Refining a nanobody against a plasmid stabilization protein

The target, a plasmid stabilization protein from Pseudomonadota: MIYAPAAIRDLECLREYLRSRSPDAARRAAQAVVQATQALGNRPQVGRIIESLPVSFREWPIEFGDSGYVARYRIDNETIVILAIRHQREAGY

The starting nanobody: QVQLVETGGGLVQPGGSLRLSCTASGFPIILLDMTWYRQAPGKQRELVAVINAFDDKTNYTDSVRGRFTISRDNTKNMVYLQMNSLKPEDTAVYYCNVGNSKSWGQGTQVTVSS

Structure prediction before any mutation:
Amino acid sequence: MIYAPAAIRDLECLREYLRSRSPDAARRAAQAVVQATQALGNRPQVGRIIESLPVSFREWPIEFGDSGYVARYRIDNETIVILAIRHQREAGY
Amino acid sequence: QVQLVETGGGLVQPGGSLRLSCTASGFPIILLDMTWYRQAPGKQRELVAVINAFDDKTNYTDSVRGRFTISRDNTKNMVYLQMNSLKPEDTAVYYCNVGNSKSWGQGTQVTVSS
């Protein structure tokens, strides 16, 4: 599993946002991100196909607390490339 | 699964220095607390240092405080342990870890001997 530069920047933004909130919320969000990305590693095809993009591009929810994030990823052969990690409201879901 | 590979160990004289590196794969470490542990032969694994995910606050076991420094590089997905003023009692296999995971790498041997 590989993280594109944009996804790393999204994680940095998430880290900074959570740092200002609470340590417990930050910990739960981190666990949710880890669990969701591990699930993708086991079953890459569980994500929703994105209608405007090739079938190798998918989205997978990352749920924690009252809000959630969406991981956008691409399947390259047997490798998963995480392209973005965005808040669900910003992704329109 | 997160894979952890520790490097940088070796044989060094008392008072010497080493810098350990930990390369993480399978997940970016930016959201995770990272730790160093060590295990001497016939002893239980003990905590050495922690760096917090969100505020980069560090904490150390008393026997290494002031001599060891934990740091991270999120761009390289790496964690470091700078070990200064090494003593024979620092001789151990050193492991990095992710949060409270029970998944361990092979570790790197540090031997402090004259």

The site is mostly helical. On the target, L11, L18, A26, A30, V33 and V34 offer a nonpolar surface, with charged E12, R15, R19 and R27 alongside and Y3 on a loop. The binder meets it through CDR1 and CDR2. Numbering runs sequentially along each chain, without an antibody scheme.

All structures and binding outcomes here are computed, and none comes from an assay. Each candidate is compared with the parent, the best design so far, and every swap is in the binder.

1. What does A53S/D55L do in CDR2? The backbone of A53 hydrogen-bonds to target R15, while D55 has no steady partner. The pair is predicted to impair binding, and the parent stays. The candidate cannot be placed reliably on the target, so neither swap can be singled out.

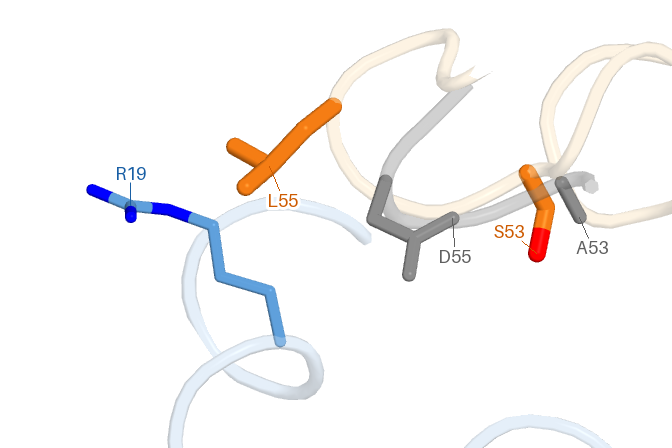
A53S/D55L near target R19, with old side chains gray, new ones orange and target residues blue. In every panel, a dashed line is a polar contact in that particular model; the text counts only contacts that most of the models share.

2. How does F27Y/F54Q fare? F27 in CDR1 rests against target V34, and F54 in CDR2 against target R15, L18 and A26. The modelled interaction gets weaker, so the parent is kept. No dependable pose emerges. Both swaps add polar groups at largely nonpolar contacts, which may be the cost.

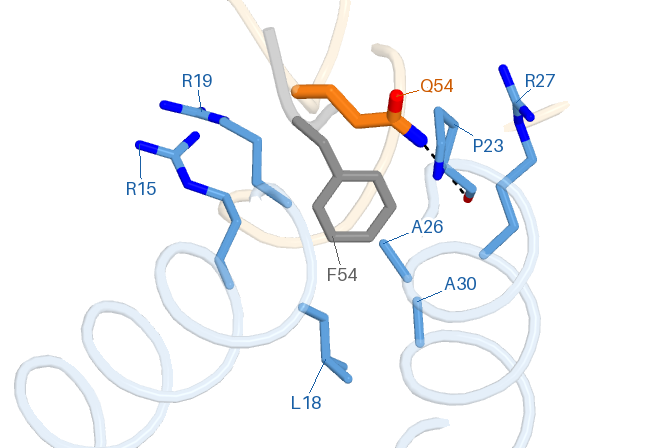
F54Q among target R15, L18, R19 and A26.

3. Does I30V make a difference? I30 in CDR1 lies against target L11, E12 and R15. Predicted binding is essentially unchanged, and the swap is not adopted. Valine reaches the same residues, suggesting that isoleucine's extra carbon contributes little.

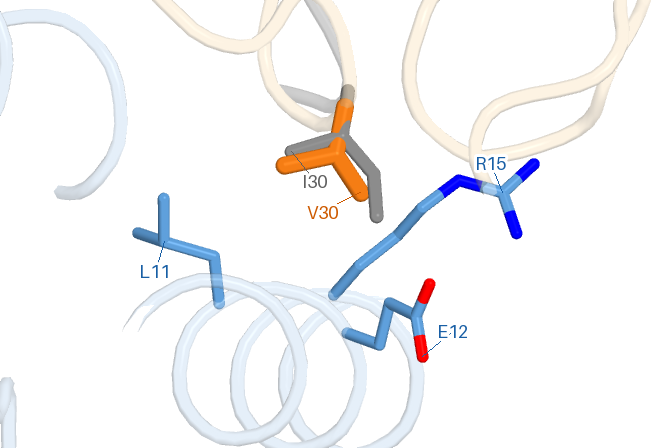
I30V beside target L11, E12 and R15.

4. What happens with F27G/P28F? F27 touches target V34, and P28 sits against target Y3 and L11. This candidate is predicted to boost binding greatly and becomes the parent. G27 only grazes target M1 and Y3, but F28 spans target Y3, L11, V33 and V34, and binder D33 gains a salt bridge to target R27. The ring probably covers the nonpolar patch better from position 28, perhaps helped by glycine's flexibility, though the swaps are not tested apart.

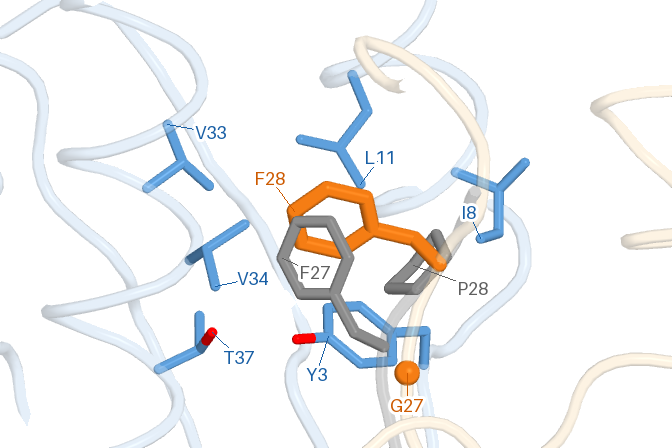
F27G/P28F with target Y3, L11, V33 and V34.

5. What follows from F28P/I30F? F28 covers target Y3, L11, V33 and V34, while I30 meets target L11 and R15. The candidate is far inferior by the score and is dropped. Its position on the target is uncertain. Proline presumably gives up the ring's broad contact, and phenylalanine may be too large at position 30.

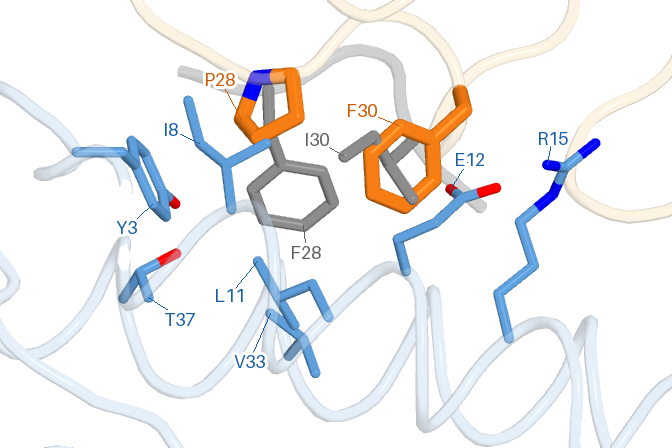
F28P/I30F near target Y3, L11, R15 and V33.

6. How does I30V/D55S compare? I30 contacts target L11 and R15, and D55 just brushes target R15. The modelled interaction gets stronger, and both swaps carry forward. V30 touches target L11, E12 and R15, S55 lies lightly against target R19, and binder F54 gains contact with target R15. Since I30V alone was neutral in an earlier parent, serine may be helping its neighbor F54 settle, but its share is not isolated.

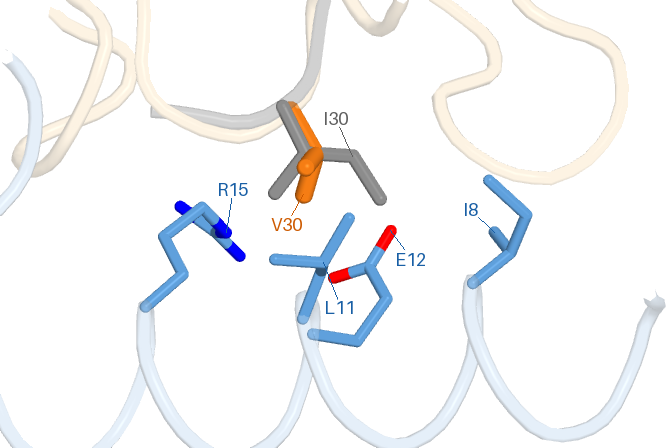
I30V with target I8, L11, E12 and R15.

7. What is the effect of G27F/L31W? G27 skims target Y3, and L31 in CDR1 nestles among target R15, A30 and V33. Binding is predicted to diminish sharply, leaving the parent in place. The model finds no convincing arrangement. Tryptophan may overfill leucine's space, although the ring at position 27 could also interfere.

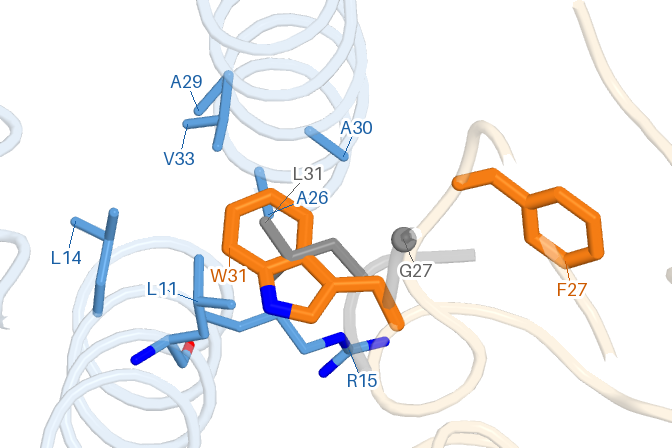
G27F/L31W, with target L11, R15, A30 and V33.

8. What about G27A/L31N? Again G27 has only slight contact with target Y3, while L31 meets target R15, A30 and V33. These swaps are predicted to impair binding severely and are discarded. No pose can be trusted. Asparagine is close to leucine in size, but its amide likely suits the nonpolar surroundings poorly, and losing glycine may add to the cost.

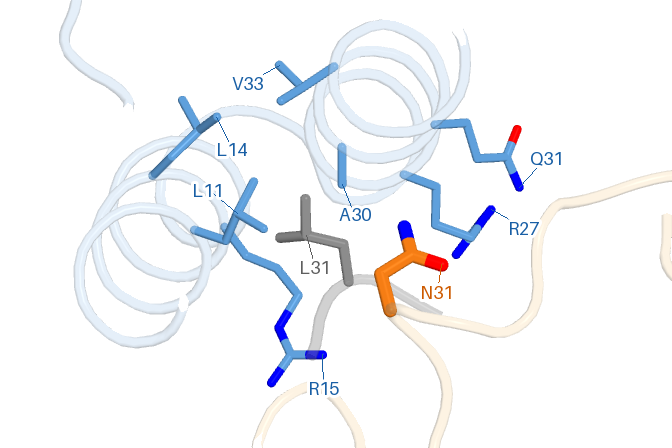
L31N among target L11, R15, A30 and V33.

9. Where does F28P/V30F lead? F28 lies across target Y3, L11, V33 and V34, and V30 against target L11, E12 and R15. The modelled interaction gets much weaker, and the parent stands. As in candidate 5, the complex is poorly defined, suggesting that a ring at position 30 cannot stand in for one at 28.

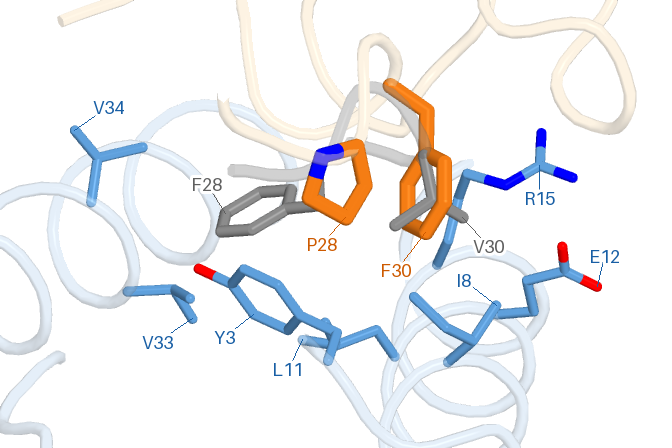
F28P/V30F near target Y3, L11, E12, R15 and V34.

10. What does G27D/F54K bring? G27 grazes target Y3. F54 contacts target R15, L18, R19 and A26, with backbone hydrogen bonds to both arginines. By the score this candidate is far inferior, and it is set aside. It has no reliable placement. Lysine would bring positive charge between the arginines and remove the ring, a plausible penalty, though aspartate may share the blame.

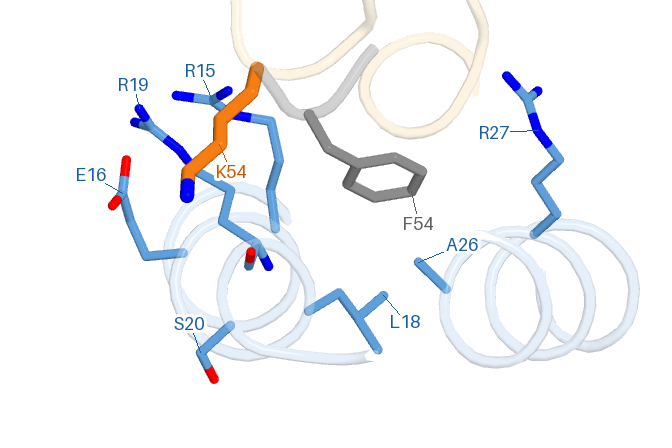
F54K, laid onto the parent's pose, near target R15, L18, R19 and A26.

11. Does M34S matter? M34, at the end of CDR1, makes no steady contact with the target. The swap is predicted to improve binding, giving a new parent. S34 has no steady contact either, and the only addition is binder framework R72 coming near target R15, a pairing of like charges. The contacts do not explain the gain; an indirect effect on loop shape is possible.

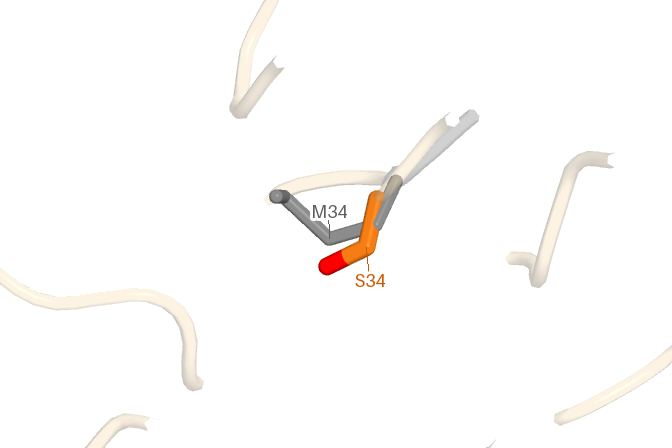
M34S, with no target residue close enough to be drawn.

12. How does G27A/L32P turn out? G27 brushes target Y3, and L32 in CDR1 leans on target V34. A steep drop in binding is predicted, so neither swap is kept. The pose is unresolved. Proline could both shorten the nonpolar contact and distort the loop, while alanine may restrict it further.

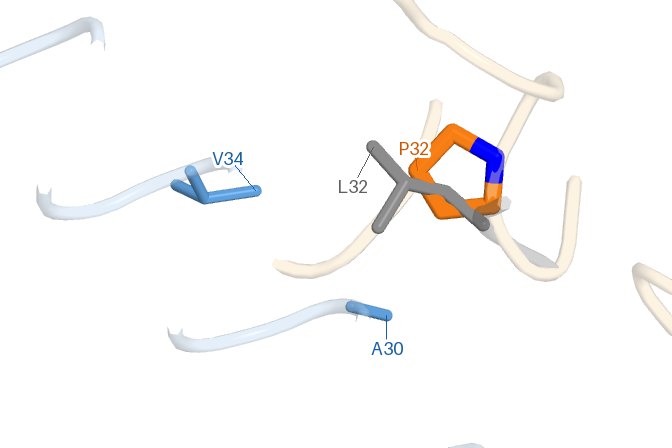
L32P, laid onto the parent's pose, beside target A30 and V34.

13. What comes of G27A/F54M? G27 is at the edge of target Y3. F54 touches target R15, L18, R19 and A26, and its backbone hydrogen-bonds to that R19. The modelled interaction becomes far weaker, and the parent remains. No credible pose is found. Flexible methionine may be a poor substitute for a flat ring, but G27A appears in candidates 8 and 12 too and could itself be harmful.

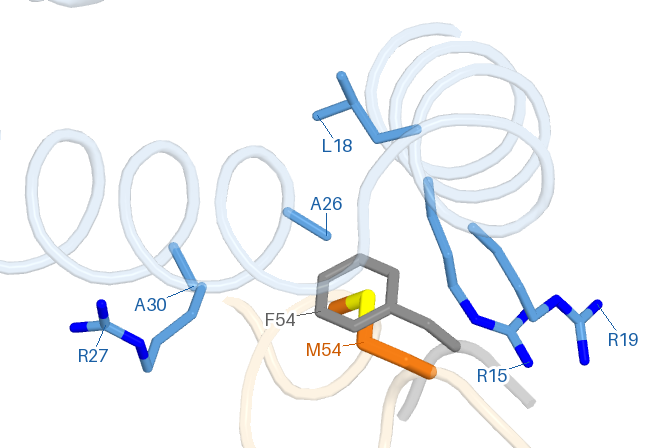
F54M among target R15, L18, R19 and A26.

14. What does S55L change? S55 in CDR2 makes only glancing contact with target R19. Leucine is predicted to diminish binding, so serine stays. L55 touches that arginine just as lightly. The larger nonpolar side chain seems to find nothing to bury itself against, which would also fit candidate 1.

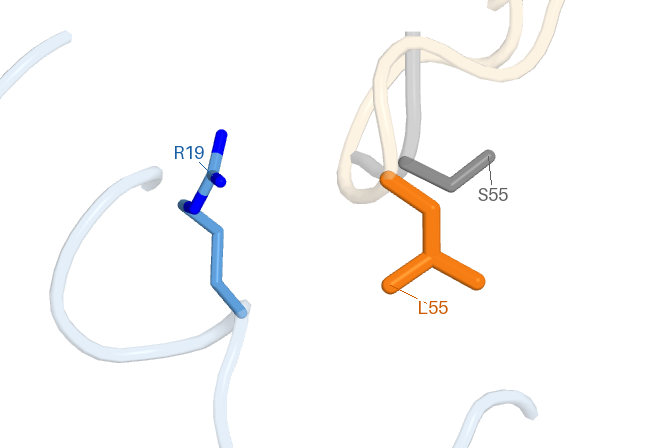
S55L beside target R19.

15. How does G27F/D56E perform? G27 skims target Y3, and D56 in CDR2 forms a salt bridge with target R15. The candidate is inferior by the score and is not retained. E56 keeps the bridge and also lies against target R15, while F27 only brushes target Y3 and V34. These contacts do not explain the decline. A pose survives with F27 here, hinting that tryptophan was the greater problem in candidate 7.

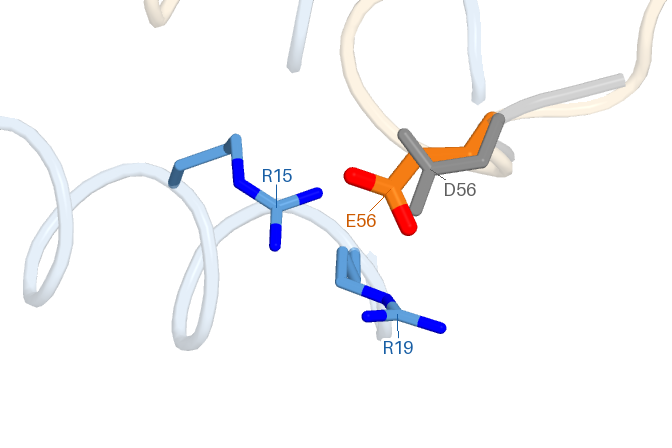
D56E with target R15 and R19.

16. What results from G26A/F28W? G26 in CDR1 lightly touches target M1 and Y3, and F28 covers target Y3, L11, V33 and V34. The pair is predicted to impair binding heavily, and the parent holds. A26 still grazes target Y3. W28 hydrogen-bonds to that tyrosine and keeps contact with it and target V34, but loses target L11 and V33. Binder V30 also parts from target E12 and R15, and binder L32 from target V34. The larger ring probably displaces the loop, though alanine may contribute.

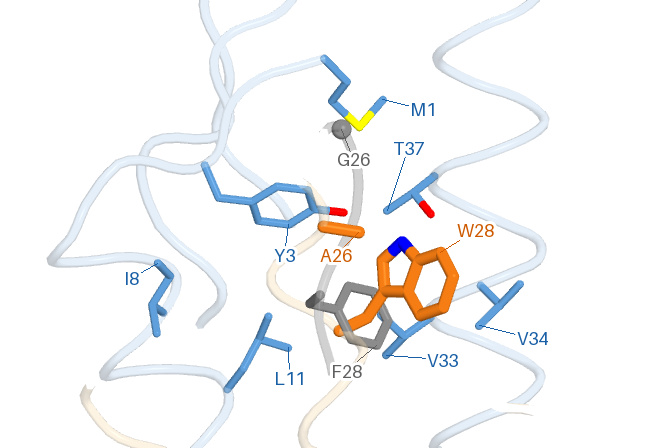
G26A/F28W near target M1, Y3, L11, V33 and V34.

17. What happens under F28M/L31Y? F28 spans target Y3, L11, V33 and V34, and L31 meets target R15, A30 and V33. The modelled interaction weakens greatly, so the candidate is dropped. M28 reaches only target Y3 and L11. Y31 keeps leucine's partners and adds target L11, hydrogen-bonding to its backbone. Binder F54 shifts from target R15 and L18 to R27 and A30, binder S55 meets target P23, and binder L32 loses target V34. The new contacts apparently fail to repay the disturbed fit of both loops.

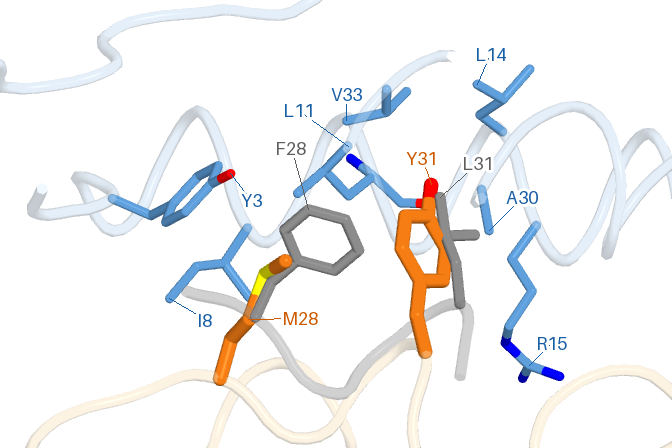
F28M/L31Y with target Y3, L11, R15, A30 and V33.

18. What does N52D/S55E do? In CDR2, N52 has no steady partner and S55 just reaches target R19. Binding is predicted to diminish, and the parent is unchanged. D52 forms a salt bridge with target R27, while E55 has no steady contact. The bridge may not offset the cost of crowding more negative charge near binder D56.

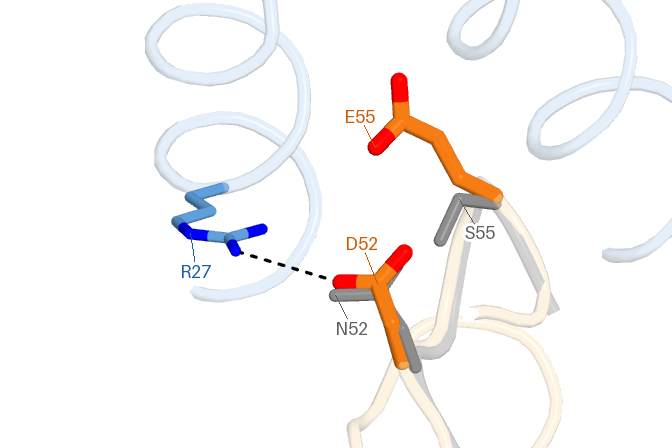
N52D/S55E with target R27.

19. How does F28I/L31V measure up? F28 rests on target Y3, L11, V33 and V34, and L31 on target R15, A30 and V33. The candidate is far inferior by the score and is not taken forward. Its binding position cannot be established. Both replacements remain nonpolar but are smaller and branch near the backbone, so shape and reach probably matter too.

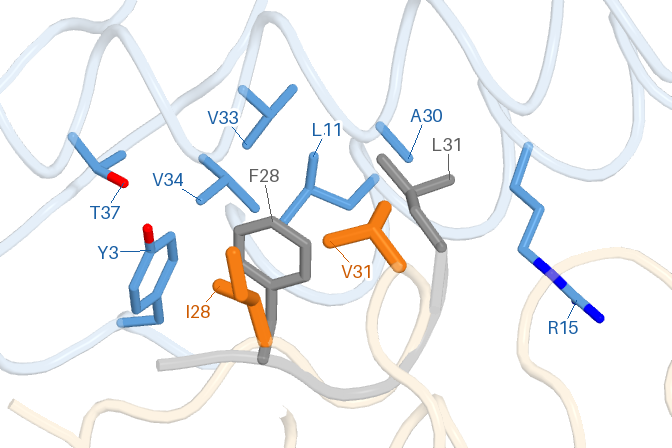
F28I/L31V near target Y3, L11, A30, V33 and V34.

The best design overall is candidate 11, carrying F27G/P28F/I30V/M34S/D55S: QVQLVETGGGLVQPGGSLRLSCTASGGFIVLLDSTWYRQAPGKQRELVAVINAFSDKTNYTDSVRGRFTISRDNTKNMVYLQMNSLKPEDTAVYYCNVGNSKSWGQGTQVTVSS

It is predicted to bind far better than the start, with moderate confidence in the modelled interface.

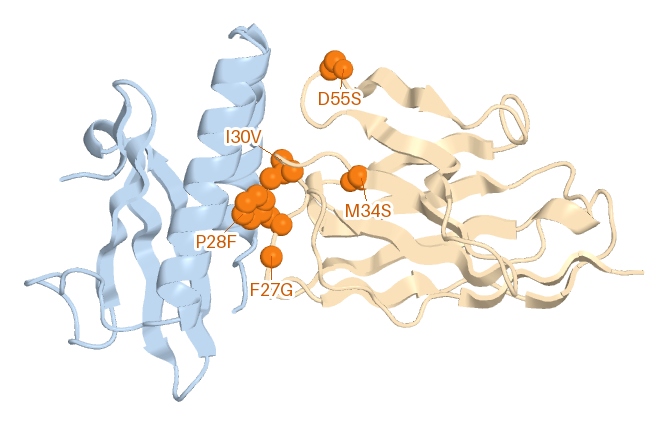
The final complex, with the target pale blue, the binder pale orange and side chains that differ from the start as orange spheres.

What does this target want from a binder? The predictions favor a closely fitted nonpolar CDR1: phenylalanine at 28 across target Y3, L11, V33 and V34, valine or isoleucine at 30 against target L11, and leucines at 31 and 32 over target A30, V33 and V34. In CDR2 they favor phenylalanine at 54 among target R15, L18, R19 and A26. Polar contacts complete the interface: the backbones of binder A53 and F54 bond to target R15 and R19 respectively, binder D56 pairs with target R15, and framework N74 hydrogen-bonds to target E12. Small residues are preferred where direct contact is slight or absent, with glycine at 27 and serine at 34 and 55.

The predictions disfavor leucine at 55 and, less certainly because those swaps come in pairs, rings at 30 or 31, proline at 32, and replacements for G27, F28 or F54. An added hydrogen bond or salt bridge is no guarantee of better predicted binding, especially when the nonpolar fit is disturbed.